Designing a helical minibinder against a DUF7508 protein

A tyrosine sits at the start of a short helical stretch in the target site, next to an arginine and close to several loops. The target is a bacterial DUF7508 domain-containing protein, possibly just one domain of it, and the binder is a 63-residue minibinder. Every structure here is a prediction, and every verdict on binding is drawn from those predictions rather than from measurement.

Target sequence: MAVRMTKSWRPLTALEVDGLAGHLGVFQLGNDDGDIVQIGCANARTRFGLREMLRAALAEPPHGATCFRIESTMAYRTRYTELLQAYWHDHATLPPGNDDDPDRLGRLRPA

Starting binder: SNYDEEEERKIKKAFRLNKVLMGLGIMSPKDDALFERVLLENADKLLEMSIDEFIEIFKKAKQ

A model of the two together, with the target as the first chain:
Amino acid sequence: MAVRMTKSWRPLTALEVDGLAGHLGVFQLGNDDGDIVQIGCANARTRFGLREMLRAALAEPPHGATCFRIESTMAYRTRYTELLQAYWHDHATLPPGNDDDPDRLGRLRPA
Amino acid sequence: SNYDEEEERKIKKAFRLNKVLMGLGIMSPKDDALFERVLLENADKLLEMSIDEFIEIFKKAKQ
Repeated sequence: MAVRMTKSWRPLTALEVDGLAGHLGVFQLGNDDGDIVQIGCANARTRFGLREMLRAALAEPPHGATCFRIESTMAYRTRYTELLQAYWHDHATLPPGNDDDPDRLGRLRPA
Repeated sequence: SNYDEEEERKIKKAFRLNKVLMGLGIMSPKDDALFERVLLENADKLLEMSIDEFIEIFKKAKQ
């Protein structure tokens, strides 16, 4: 498994989102320029897993999101942290959709 | 391949276990990290494990 997500982008549409299974996993939202605008996970709080998370994004697309990609995994928290760390390595910040909690920056920085 | 199908079945079962534990009140959102750890520690046996066996393992891990 690559450190960065290599799955193809899928259009953020009802057709694509309604076809998703309710699994544990991680997702990325992207814009038309190919920027990752948010990284998230489907954890213990979701009733319908990744589909529920992406339905929320479809209803109110954060930061100009137009596409998404997913990985289903039992290691959903570990993979979520790994994806954020890779983004931080590449950009020296979190995605704009992840900047709602400033304490995350301290918890996600490599030592 | 069989690994891809087996992994998919494990992820589906893990999701079901998550919802069962939440619905029974055994797990709360605070236990999210513990749940992931217990899943990964038991991944090789997950498909053969009963729901009751997983519940007992999870409860012991919470102690």

The binder's first helix lies against the target loops around His23, Ala44 and Met74, while its second meets the target's Tyr76 and Arg77. Each design is made from the parent, the best design so far, and its substitutions are carried forward only if it ranks higher. Residues belong to the binder unless marked as the target's.

Glu36, in the second helix, hydrogen-bonds to the backbone of target Tyr76, Arg77 and Thr78, and to that threonine's side chain. What does Glu36→Tyr do? It is predicted to be very harmful, leaving no reliable binding pose. A carboxylate suits the exposed amides at the start of a helix, and tyrosine probably cannot replace that cap.

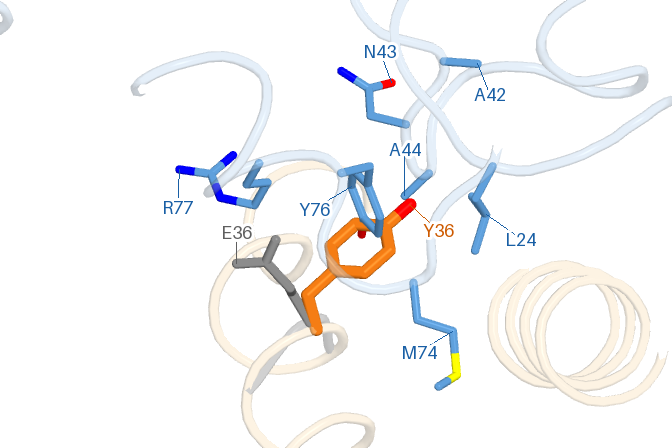
Glu36→Tyr laid onto the parent's pose near target Tyr76 and Arg77, with the old side chain gray, the new one orange and target residues blue. The close-ups each come from a single predicted structure, whose polar contacts are dashed; only those that persist from model to model count as bonds in the text.

Ala43, in the same helix, only grazes target Met74. How does Ala43→Leu fare? It ranks far lower, and the binder cannot be placed with confidence. There may be too little room for leucine.

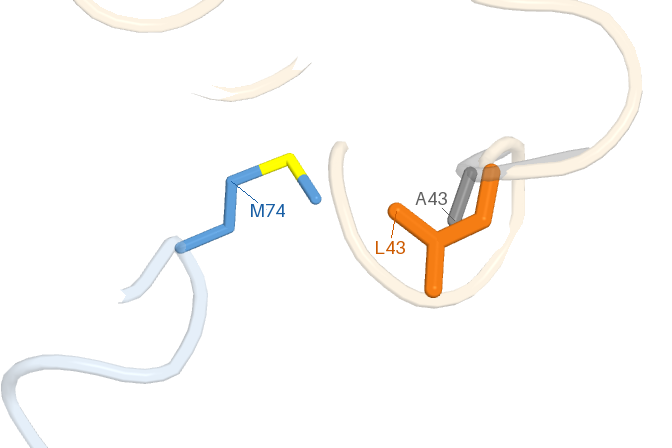
Ala43→Leu beside target Met74.

Ala14 in the first helix rests on target Met74. In the second, Ala33 meets target Arg77 and Leu39 brushes target Leu24 and Met74. What follows from Ala14→Tyr, Ala33→Asp and Leu39→Asn together? The design is a much poorer predicted binder, without a dependable pose. Crowding or lost hydrophobic surface could be responsible, but no substitution can be singled out.

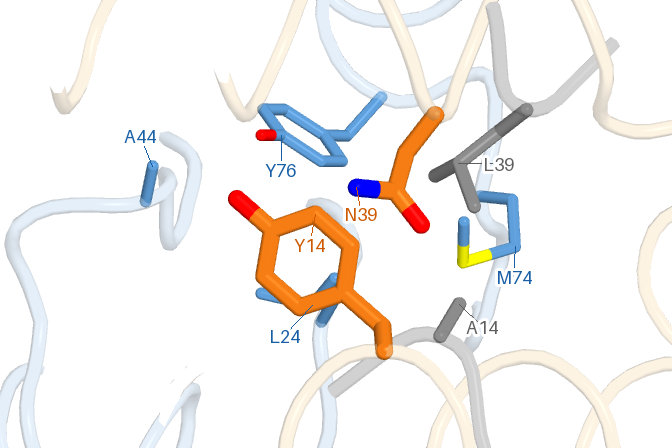
Ala14→Tyr and Leu39→Asn near target Leu24, Met74 and Tyr76.

Asn18, in the first helix, touches target Ala44. What is the effect of Asn18→Thr? The predicted effect is positive, and this design becomes the parent. Threonine keeps that contact and also reaches target Leu24, although Asp32 no longer rests against target Ala44. The new methyl group plausibly suits this nonpolar patch better than an amide.

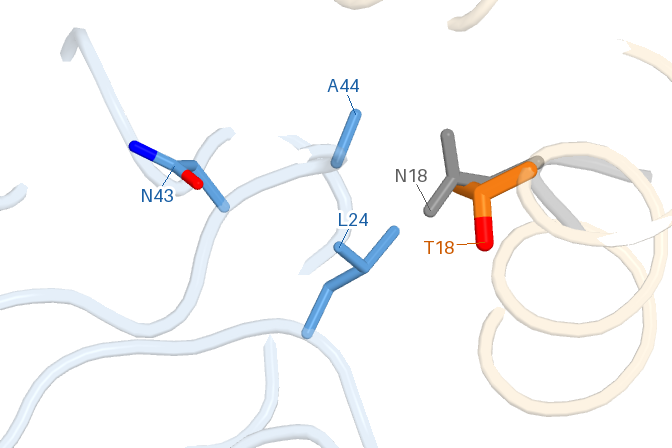
Asn18→Thr with target Leu24, Asn43 and Ala44.

Leu40, in the second helix, lies against target Met74 and Ala75. How does Leu40→Met compare? It underperforms in silico. Methionine touches the same residues, so the contacts do not explain the drop, though its flexibility may carry a cost.

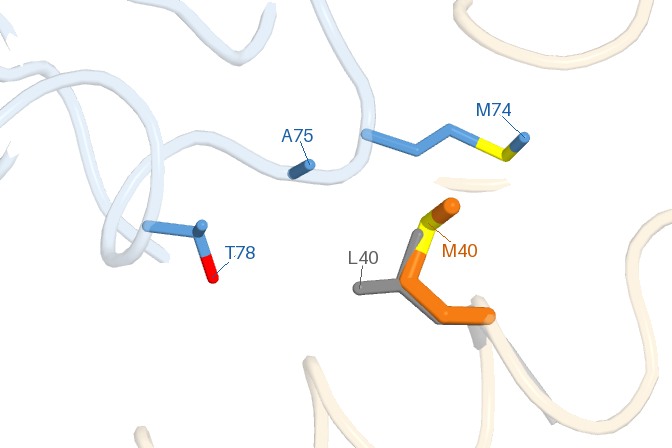
Leu40→Met with target Met74, Ala75 and Thr78.

Met49 sits in a loop and has no lasting contact with the target. Does Met49→Ile matter? It is predicted to be harmless, ranking about level with the parent, which is retained. Isoleucine likewise stays out of the interface.

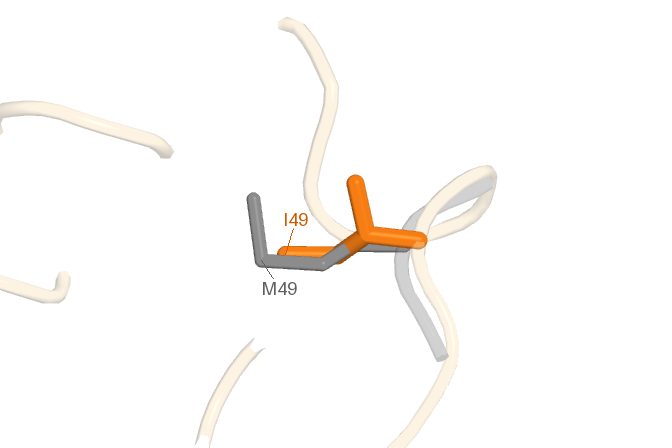
Met49→Ile, with no target residue close enough to draw.

Phe15, in the first helix, nestles among target Gly22, His23, Leu24, Phe48 and Gly49. What happens with Phe15→Gln? The design ranks far lower. Of those partners, glutamine keeps only Leu24, suggesting that a broad aromatic face is needed to span the two target loops.

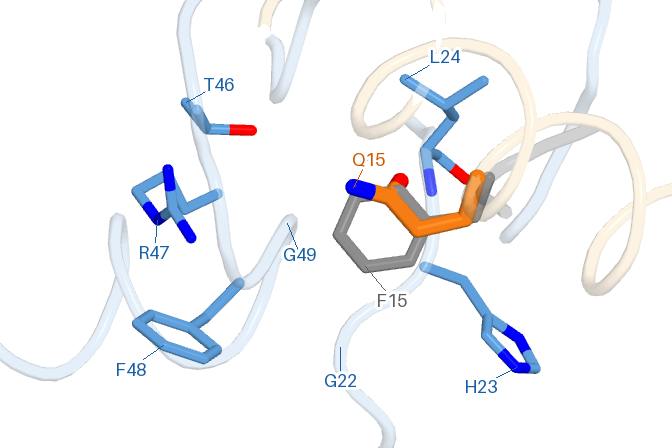
Phe15→Gln among target Gly22, His23, Leu24, Phe48 and Gly49.

Asp32, in the second helix, touches target Asn43, hydrogen-bonds to target Tyr76 and the backbone of target Ala44, and forms a salt bridge with target Arg77. What comes of Asp32→Arg? The predicted effect is strongly negative, and no trustworthy pose emerges. A long cation probably disrupts the hydrogen bonds and repels the target's arginine.

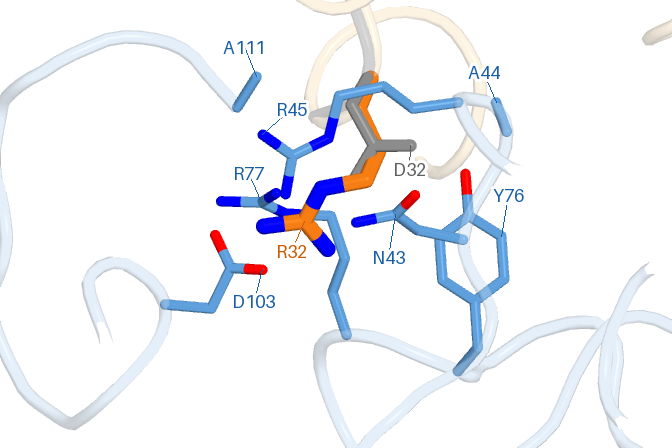
Asp32→Arg laid onto the parent's pose near target Ala44, Tyr76 and Arg77.

And Asp32→Ser, which puts a small hydroxyl into the same network? It too ranks far below the parent, with its placement uncertain. Small size and polarity seem insufficient without aspartate's charge and reach.

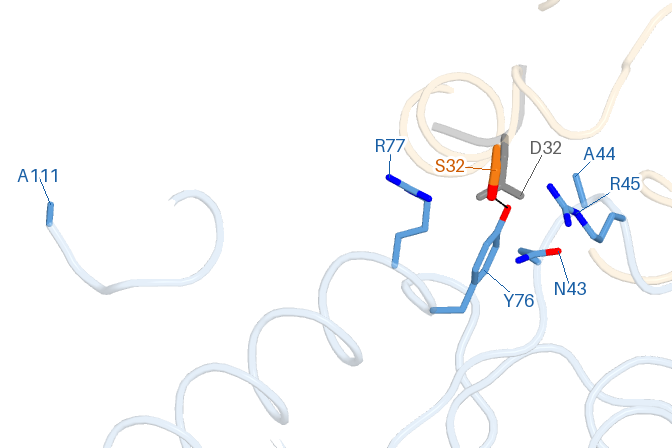
Asp32→Ser near target Ala44, Tyr76 and Arg77.

In the first helix, Ala14 touches target Met74, Leu17 has no consistent target partner, and Lys19 hydrogen-bonds to the backbone of target Thr46. How do Ala14→Gly, Leu17→Ile and Lys19→Gln perform together? They are predicted to be very harmful. Gly14 only skims target Leu24, Gln19 only skims target Arg47, and Ile17 stays unengaged. Thr18 also loses target Leu24, and the backbone of Asp32 loses its hydrogen bond to target Tyr76. Glycine might loosen the helix, but this design cannot separate the causes.

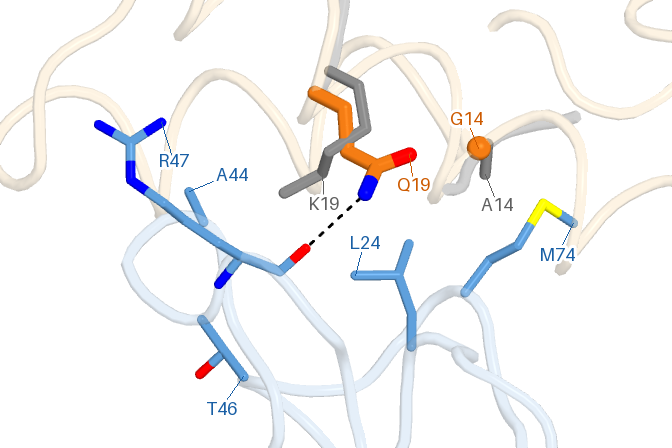
Lys19→Gln and Ala14→Gly with target Leu24, Thr46, Arg47 and Met74.

What does Asp32→Trp do to the position that links target Ala44, Tyr76 and Arg77? It gives a much poorer predicted binder. Tryptophan lies against target Cys41, Asn43, Tyr76 and Arg77, and contacts shift elsewhere, but the salt bridge and side-chain hydrogen bonds are gone. Taken with arginine and serine, this points to a need for the carboxylate.

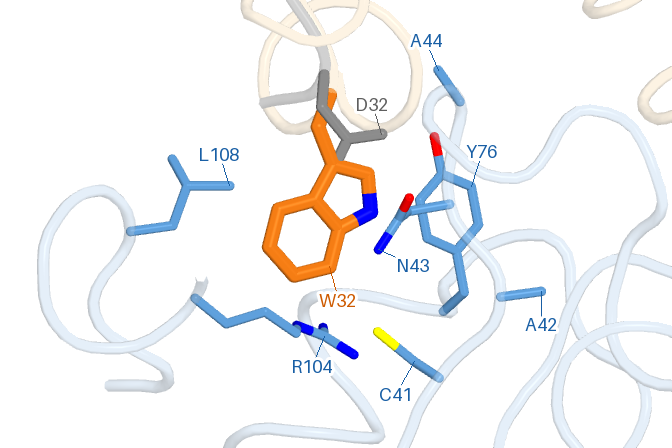
Asp32→Trp near target Cys41, Asn43 and Tyr76.

Pro29, early in the second helix, leans on target Arg45. Where does Pro29→Asp rank? It comes out about even and is not carried forward. Aspartate touches the same arginine, with no evident benefit from its opposite charge.

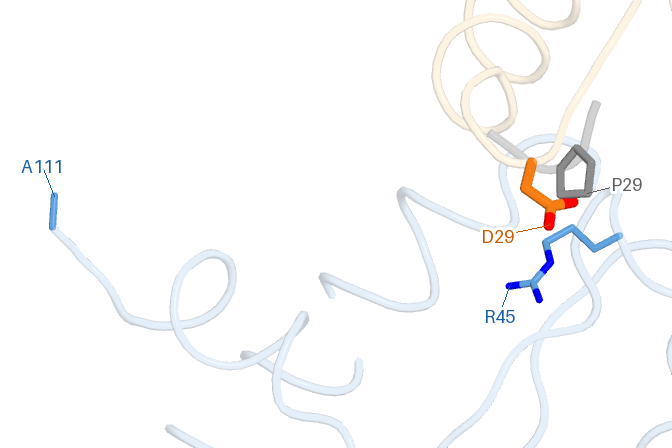
Pro29→Asp with target Arg45 and Ala111.

Tyr3, Leu17 and Leu24 of the binder's first helix make no sustained contact with the target. What do Tyr3→Glu, Leu17→Ile and Leu24→Lys do together? This design outperforms the parent in silico and replaces it. The new side chains do not engage the target either, but Met22 now meets target Arg45, while Met27 and Phe35 meet target Ala44. The binder may settle differently, though the credit cannot be assigned to any one substitution.

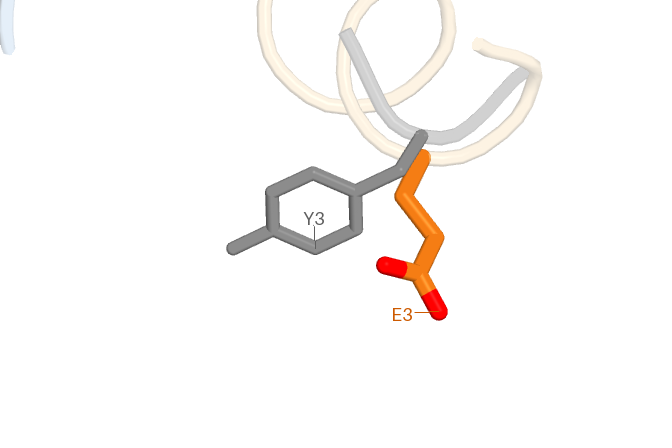
Tyr3→Glu, with no target residue near enough to show.

Lys19 now hydrogen-bonds to the backbone of target Thr46 and Arg47. What is the result of Lys19→Asp? It underperforms by a wide margin in silico. Aspartate holds no steady contact, probably because it is short and cannot donate a hydrogen bond to backbone carbonyls.

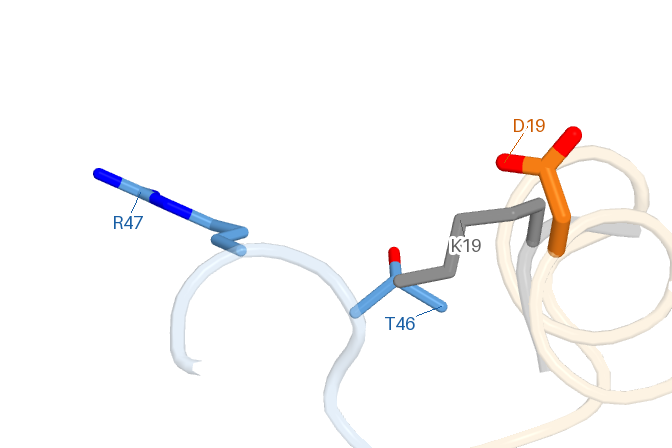
Lys19→Asp beside target Thr46 and Arg47.

How does Lys19→Gln alone fare against that same stretch of target backbone? It is predicted to be helpful and joins the parent. Glutamine keeps the backbone hydrogen bond to target Arg47, while Phe15 loses target Leu24. A neutral donor with enough reach may suit this arginine-bearing loop better than lysine. Since Gln19 and Ile17 have now each appeared in an improved design, Ala14→Gly is the likeliest culprit in their earlier combination, although the parent differed.

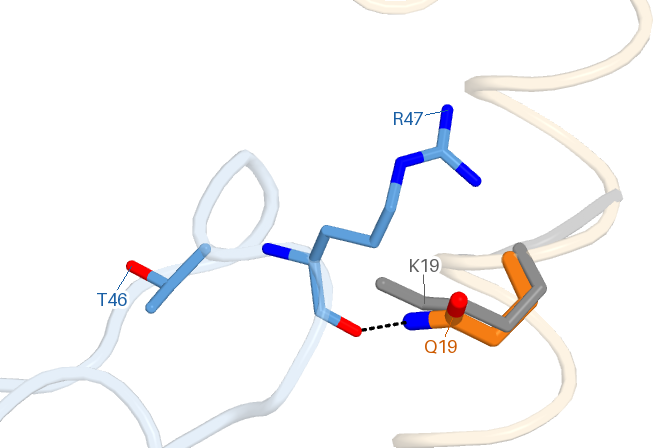
Lys19→Gln beside target Thr46 and Arg47.

Ile11, in the first helix, contacts target His23, Ser72 and Thr73. Thr18 touches target Leu24 and Ala44, and Pro29 touches target Arg45. What about Ile11→Met, Thr18→Met and Pro29→Asp at once? The design ranks far lower. Yet Met11 adds target Leu24 and Met74, Met18 adds target Asn43 and Tyr76, and Asp29 forms a salt bridge with target Arg45. Other contacts come and go, with Lys12 losing target His23 and Met27 losing target Ala44. Pro29→Asp was neutral earlier, so one or both methionines may be too long, but neither was tested alone.

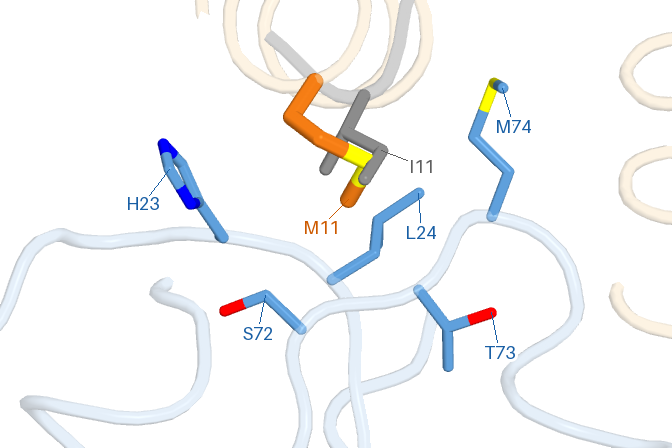
Ile11→Met among target His23, Leu24, Ser72, Thr73 and Met74.

What if Pro29→Tyr replaces the proline against target Arg45 with an aromatic ring? The predicted effect is strongly negative. Tyrosine still touches the arginine, but Met27, in the preceding loop, loses both its packing and its backbone hydrogen bond there. Because aspartate was tolerated, the ring's bulk is a likelier cause than the loss of proline.

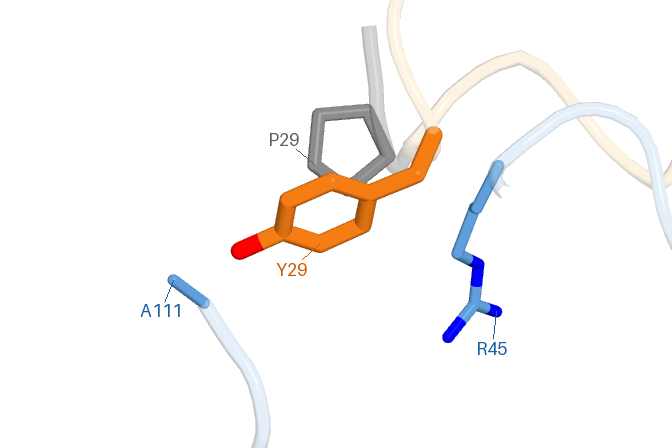
Pro29→Tyr with target Arg45 and Ala111.

Ile11 sits against target His23, Ser72 and Thr73, while Ala43 and Leu46 in the second helix just reach target Met74. How do Ile11→Val, Ala43→Met and Leu46→Ala turn out? They make a much poorer predicted binder. Val11 keeps its partners and Met43 presses on target Met74, but Ala46 is out of contact, and Met22 and Met27 lose target Arg45. Bulk at position 43 would fit the earlier leucine result, though trimming the other two side chains could also contribute.

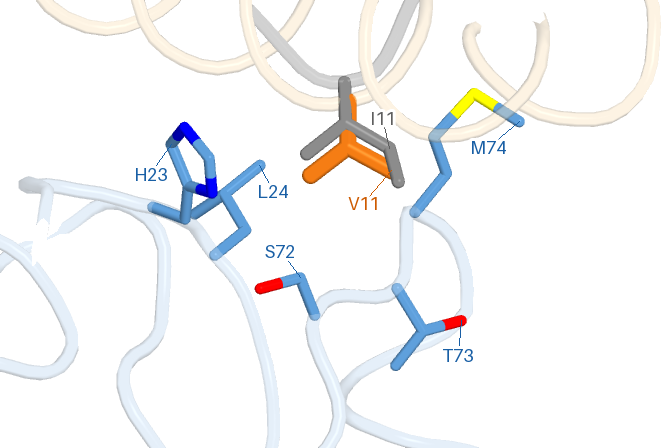
Ile11→Val near target His23, Ser72 and Thr73.

Glu7, in the first helix, makes only glancing contact with target Met74. What does Glu7→Ile bring? It ranks lower. Isoleucine finds no steady partner, although Phe15 regains target Leu24. The contacts offer little explanation, but an exposed position may prefer a charged residue.

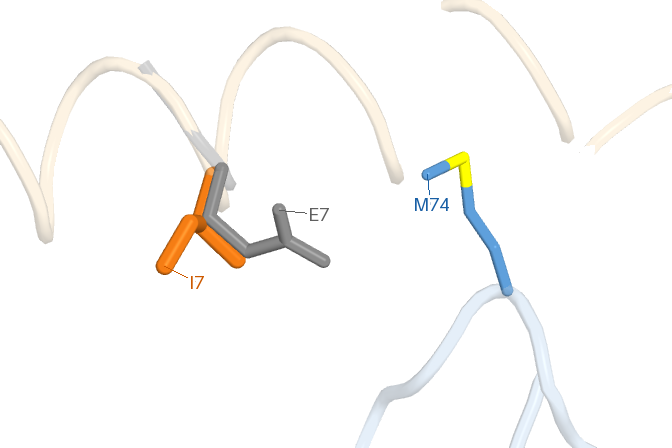
Glu7→Ile near target Met74.

The best design overall carries Tyr3→Glu, Leu17→Ile, Asn18→Thr, Lys19→Gln and Leu24→Lys. It ranks far higher than the starting binder, and its interface is predicted with confidence.

Final binder: SNEDEEEERKIKKAFRITQVLMGKGIMSPKDDALFERVLLENADKLLEMSIDEFIEIFKKAKQ

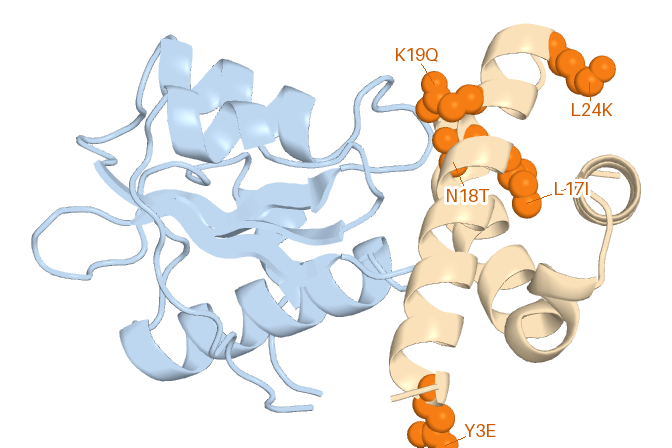
The whole final complex, with the target pale blue, the binder pale orange and the side chains that differ from the start as orange spheres.

Against this target, the predictions favor two carboxylates and an aromatic ring as anchors. Asp32 ties together target Ala44, Tyr76 and Arg77, Glu36 caps the target helix at Tyr76 to Thr78, and Phe15 spans the target loops bearing His23 and Phe48. Around them, the predictions favor a compact threonine at position 18 and a neutral hydrogen-bond donor, glutamine, at 19. Near target Met74 they prefer leucine to methionine at 40 and alanine to leucine at 43. Ala14, Ile11 and charged residues at binder positions 3 and 24 also look suitable, though that evidence comes only from combined substitutions.

The predictions argue against replacing any anchor, placing a short acid at 19 or isoleucine at 7, and adding bulk at 29 or 43. Larger side chains repeatedly touch more of the target in designs that rank lower, so fit and hydrogen-bond chemistry appear to matter more than extra contact.